Fitting a minibinder to a Rhizobium prophage antirepressor-like protein

An exposed beta strand poses a double chemical problem: its backbone needs hydrogen-bond partners, while its nonpolar side chains need shelter from water. On the prophage antirepressor-like protein from Rhizobium, such a strand lies among charged residues that a binder must also accommodate. All structures and binding effects described here were computed, not measured.

The target sequence, possibly one domain of the protein: MEHPRINAMFIVSHDETIPPMRLRFVEIDGASHFLAKDTAQYAGLQADEDGDFRSTLAAFDVPFTDSLVHDRGNTFGPVALVTEEGAARLRTEAKKQNER

The starting minibinder, 81 residues long: HLNLFTPDGDLDARRFYRALRRGEMEPVAYTPNDIVYRVVFEDDEIVYLVIRDEADVLYVTVLDAADFEAWVRNHGFPRIQ

The binder's fourth strand paired with the target's, with backbone hydrogen bonds from binder Leu58, Val60 and Val62 to target Val12, Phe10 and Ala8. Each trial was built on the best design so far, called the working design, and compared with it.

Trial 1 made Ala55Pro/Thr61Tyr/Trp71Phe/Pro78Asn. Binder Thr61, on the pairing strand, had rested on target Phe25, and loop residue Pro78 on Met9, Phe25, Ser32 and Phe34. Ala55 had grazed target His14, and Trp71 target Glu27. The set was predicted to improve binding and became the working design. Tyr61 covered target Met9, Phe25 and Phe34 and hydrogen-bonded to Glu84, which also gained a salt bridge from binder Arg52. Phe71 settled against Glu27, while Asn78 made no lasting contact. The tyrosine plausibly took over the nonpolar patch from the proline, though its contribution was not isolated.

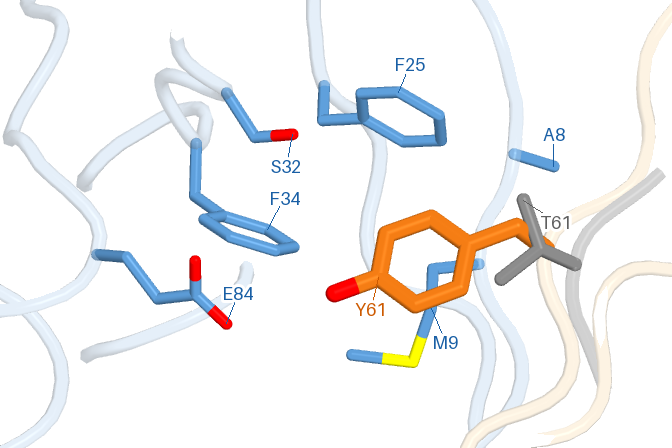
Thr61Tyr, with the old side chain gray, the new one orange and target residues including Met9, Phe25, Phe34 and Glu84 blue. These views use one predicted model apiece and draw its polar contacts as dashes; the description keeps to bonds found in a majority of the models.

Trial 2 introduced His75Arg in the second helix, where histidine had hydrogen-bonded to target Glu27. Computed binding went up, and the edit was carried forward. Arg75 formed a salt bridge with Glu27 and a hydrogen bond to target Ser32. Arginine is longer than histidine and reliably positive, which probably suited this acidic neighbor.

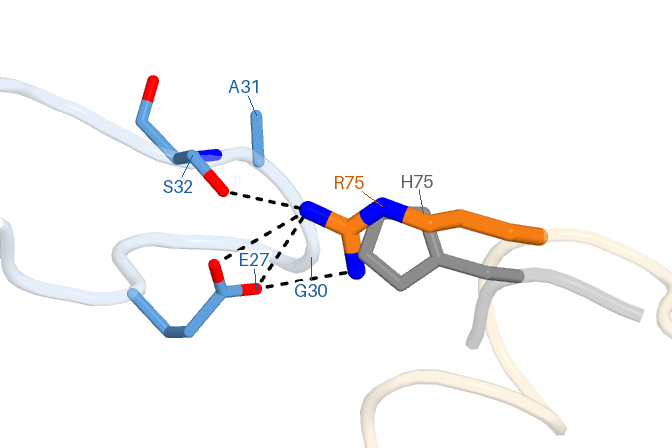
His75Arg beside target Glu27, Gly30, Ala31 and Ser32.

Trial 3 combined Tyr17Thr/Arg52His/Val62Asn/Arg75Ser. Tyr17, in the first helix, had lain against target Val12, Ser13 and Glu16, and Val62 against Phe10. The arginines had paired with target Glu84 and Glu27. The variant came out far behind in the prediction. It could not be placed reliably on the target, so lost packing and charge pairing remained only a plausible explanation.

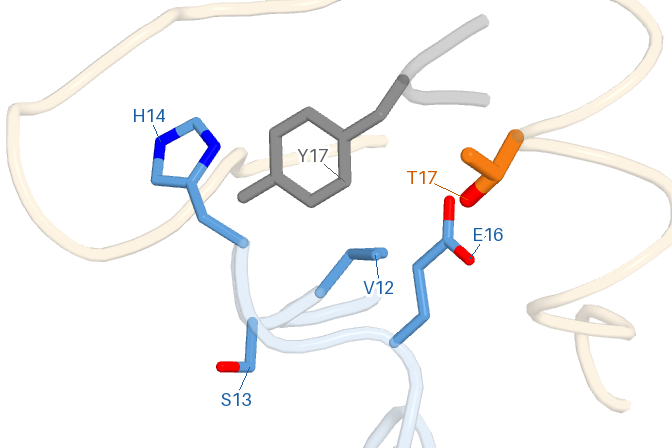
Tyr17Thr with target Val12, Ser13, His14 and Glu16.

Trial 4 tested Val57Tyr/Tyr59Ile/Tyr61Thr/Phe71Trp. Along the pairing strand, Val57 had touched target Ile11 and Val12, Tyr59 had met Met9, Ile11 and Arg91, and Tyr61 had covered the nonpolar patch. Phe71 had adjoined target Glu27. These edits were expected to reduce affinity greatly. Ile59 retained only Met9 and Thr61 only Phe25, and the hydrogen bonds to Arg91 and Glu84 vanished. Shorter side chains apparently could not replace both the ring and the hydroxyl of tyrosine, although the other edits may have contributed.

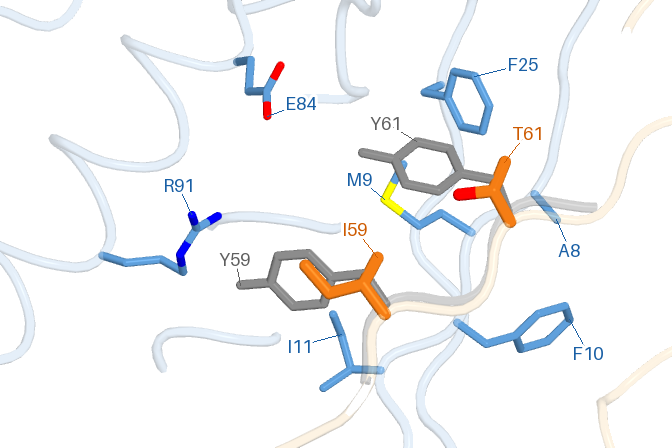
Tyr61Thr and Tyr59Ile with target Met9, Ile11, Phe25, Glu84 and Arg91.

Trial 5 made Asp10Leu/Tyr17Val/Val57Phe/Arg75His. Loop residue Asp10 had formed a salt bridge with target Arg22, as had Arg75 with Glu27, while Tyr17 and Val57 shared target Val12. Computed binding went down sharply. Both salt bridges disappeared, Val17 only skimmed Val12, and Phe57 lay on target Ile11 and Ser13. Given trial 2, restoring histidine probably explained part of the loss.

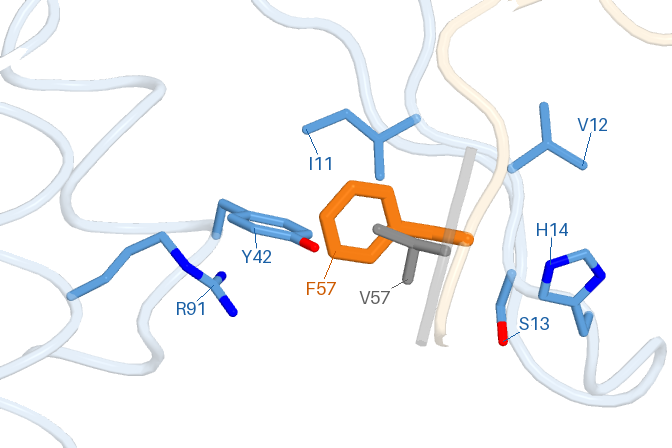
Val57Phe with target residues including Ile11, Val12 and Ser13.

Trial 6 tried Asp56Ala at a loop position that had only brushed target His14. Predicted binding was about the same, and the edit was not kept. Alanine stayed equally peripheral, suggesting that the carboxylate had added little.

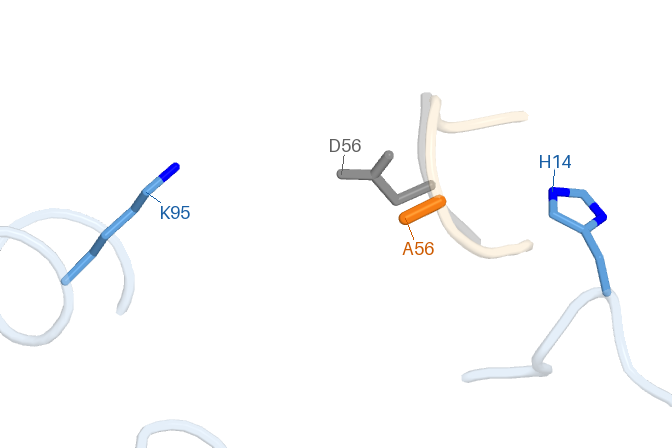
Asp56Ala with target His14 and Lys95.

Trial 7 combined Ala13Ile/Val57Leu/Val60Ala/Asp67Tyr. Ala13, in the first helix, had touched target Glu16 and Pro20, both valines had contacted Val12, and Asp67 had grazed Asn7. The combination was predicted to impair binding. Ile13 now reached Val12, and Tyr67 spread over target Asn7, Phe25 and Glu27. However, binder positions 16, 57 and 60 lost their packing against Val12, and the Arg52 salt bridge broke. The added contacts seemingly did not repay the disturbed fit.

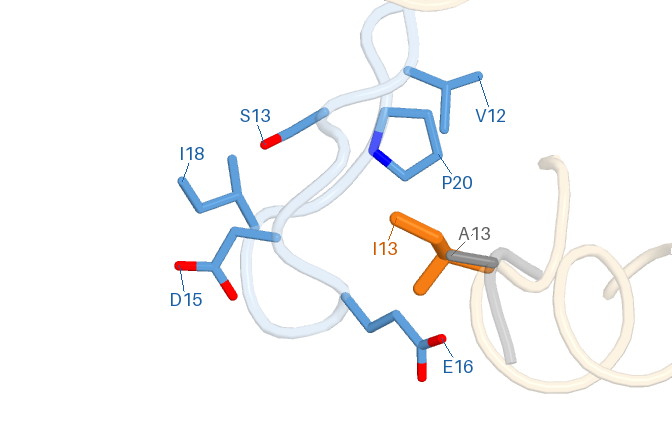
Ala13Ile near target Val12, Glu16 and Pro20, with the old binder laid onto the new pose.

Trial 8 introduced Tyr17Arg/Asp56Pro/Val57Tyr/Tyr61Thr. Tyr17 and Val57 had leaned on target Val12, Asp56 had bordered His14, and Tyr61 had spanned the nonpolar patch and Glu84. This design came out far behind in the prediction. Pro56 gained a backbone hydrogen bond with His14, but neither Arg17 nor Tyr57 held Val12, and Thr61 again reached only target Phe25. Reduced nonpolar coverage was a likely cause.

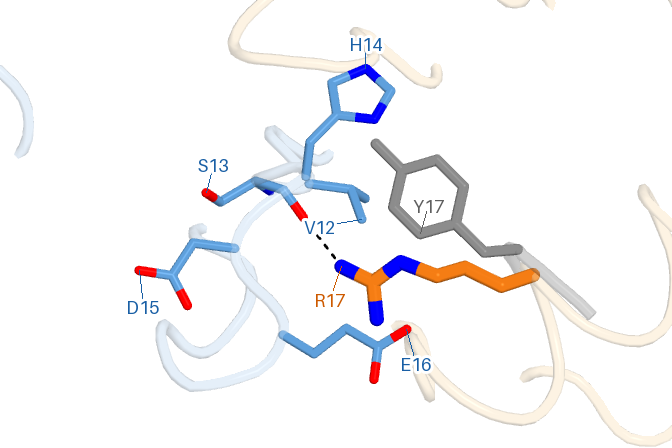
Tyr17Arg beside the target stretch from Val12 to Glu16.

Trial 9 tested Asp10Glu/Tyr17Met/Glu54Lys/Asp56Asn. Asp10 had paired with target Arg22, Tyr17 had hydrogen-bonded to the Ser13 backbone besides its packing, and the other two had lightly touched His14. Expected affinity hardly changed, and the working design stood. Glu10 preserved the salt bridge, while Met17 contacted only target Glu16. Tyrosine at position 17 thus appeared dispensable here, a caution against blaming earlier losses on its removal alone.

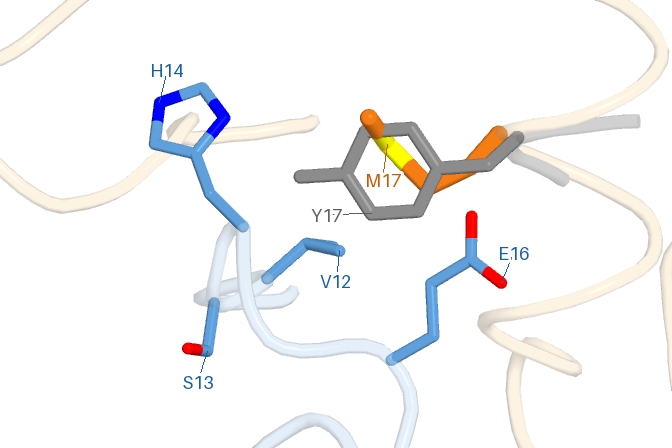
Tyr17Met with target Val12, Ser13, His14 and Glu16.

Trial 10 made Val57Ser, replacing a side chain that had rested on target Ile11 and Val12. The variant came out roughly level in the prediction and was not adopted. Serine made only glancing contact with them, so the valine's packing seemed to matter little. Larger residues here had appeared only alongside other edits, leaving their own effect uncertain.

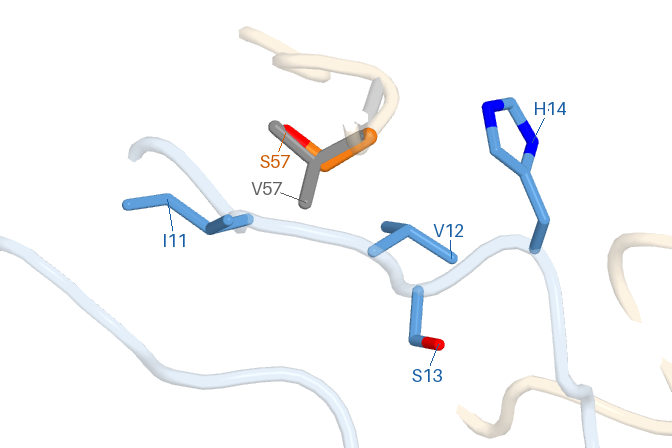
Val57Ser with target Ile11, Val12, Ser13 and His14.

Trial 11 combined Glu54Lys/Leu58Asp/Asn74Asp/Arg75Asn. Leu58 had lain against target His14, with Glu54 nearby, Asn74 had touched Gly30, and Arg75 had engaged Glu27 and Ser32. The set was predicted to impair binding severely. Asp58 kept the strand pairing and hydrogen-bonded to His14, but Asn75 reached only the Gly30 backbone. Losing the salt bridge while adding an acid near Glu27 was probably costly, as perhaps was replacing leucine with a charged group.

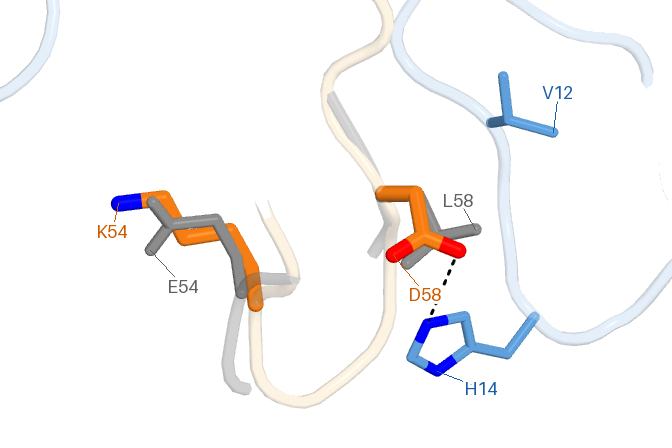
Leu58Asp and Glu54Lys with target Val12 and His14.

Trial 12 examined Asp10Glu alone, at the loop residue paired with target Arg22. Computed binding held about steady, so Asp10 stayed. Glutamate kept the salt bridge and lay against Arg22, but binder Asp8 and Gly9 lost their backbone hydrogen bonds to it. These changes may have offset each other.

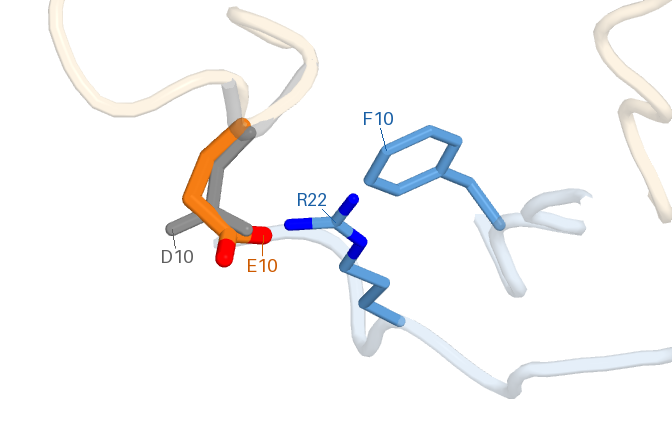
Asp10Glu with target Phe10 and Arg22.

Trial 13 placed Asp53Pro in the third strand, where aspartate had scarcely reached target His14. Predicted affinity was essentially unchanged, and the edit was set aside. Proline had no persistent target contact, consistent with a position at the margin of the interface.

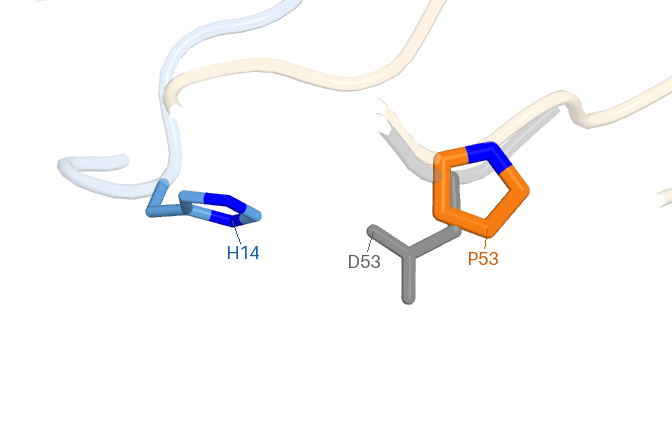
Asp53Pro with target His14.

Trial 14 tried Phe71Tyr, adding a hydroxyl to the second-helix ring that had rested on target Glu27. The variant was predicted to bind about as tightly, and Phe71 remained. Tyr71 merely brushed Glu27 and Ser32, its hydroxyl apparently finding no useful partner.

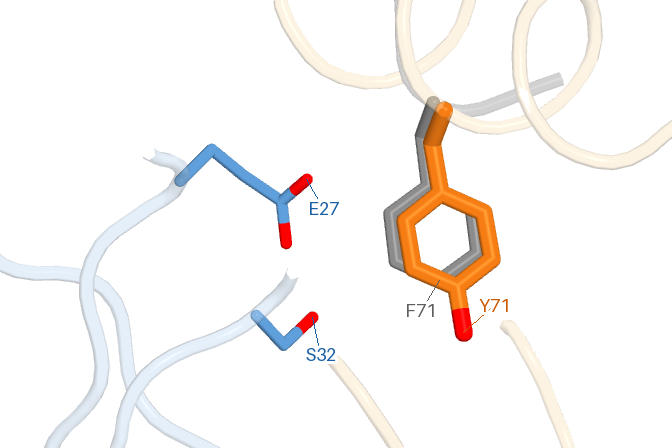
Phe71Tyr with target Glu27 and Ser32.

Trial 15 made Pro55Ala, restoring the starting residue where proline had grazed target His14. Computed binding stayed much the same, and Pro55 was retained. Alanine made a backbone hydrogen bond to His14 without evident benefit. The gain in trial 1 therefore probably came from its other edits.

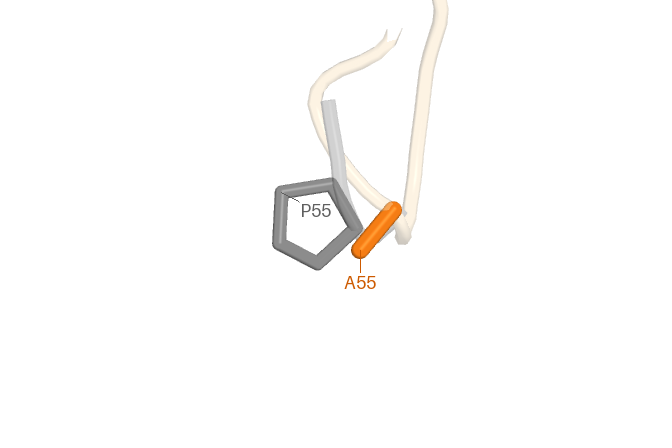
Pro55Ala, with no target residue close enough to be drawn.

Trial 16 introduced Leu63Val on the pairing strand, where leucine had pressed against target Phe25. This design was predicted to bind more weakly and was dropped. Valine made no lasting target contact, and binder Gly9 lost its hydrogen bond to target Arg22. Although also nonpolar, valine was probably too short to reach the ring.

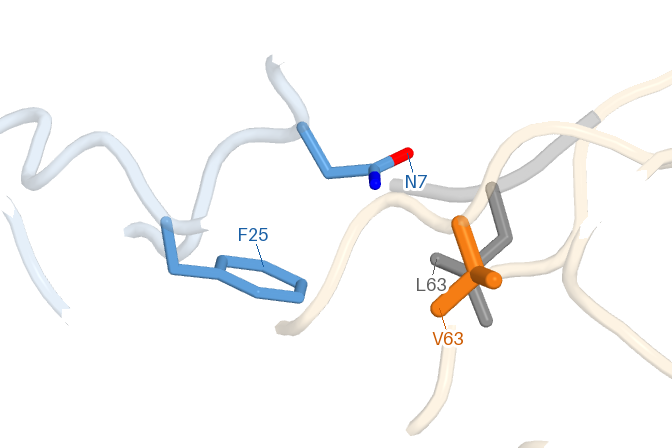
Leu63Val with target Asn7 and Phe25.

The best design overall was the one from trial 2, carrying Ala55Pro/Thr61Tyr/Trp71Phe/His75Arg/Pro78Asn. It came out far ahead of the start in the prediction, with a confidently modelled interface.

Its sequence: HLNLFTPDGDLDARRFYRALRRGEMEPVAYTPNDIVYRVVFEDDEIVYLVIRDEPDVLYVYVLDAADFEAFVRNRGFNRIQ

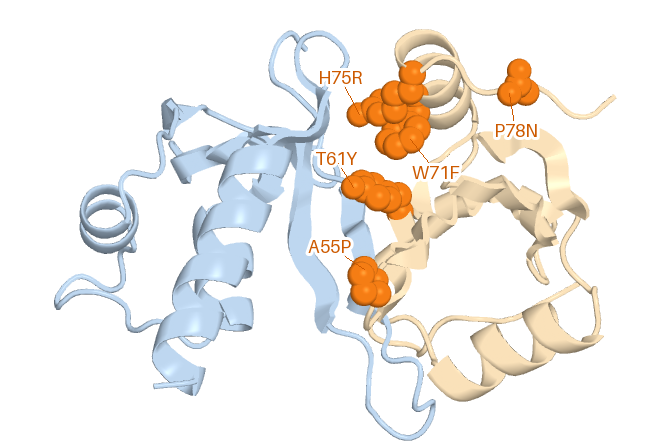
The final complex, with the target pale blue, the binder pale orange and side chains that differ from the start as orange spheres.

For this target, the predictions favored a binder strand paired through positions 58, 60 and 62, with side chains long enough to cover the nonpolar surface beside it. Single edits supported leucine at 63, reaching target Phe25, and arginine at 75, pairing with Glu27. Combined edits suggested tyrosines at 59 and 61, covering target Met9, Ile11, Phe25 and Phe34 while hydrogen-bonding to Arg91 and Glu84. Either acidic residue served at binder position 10 opposite target Arg22, and the edits tried singly at 53, 55, 56, 57 and 71 were tolerated. The predictions disfavored shortening Leu63 or replacing Arg75 and, less certainly, shrinking the strand tyrosines or disturbing the packing around target Val12 at several positions at once.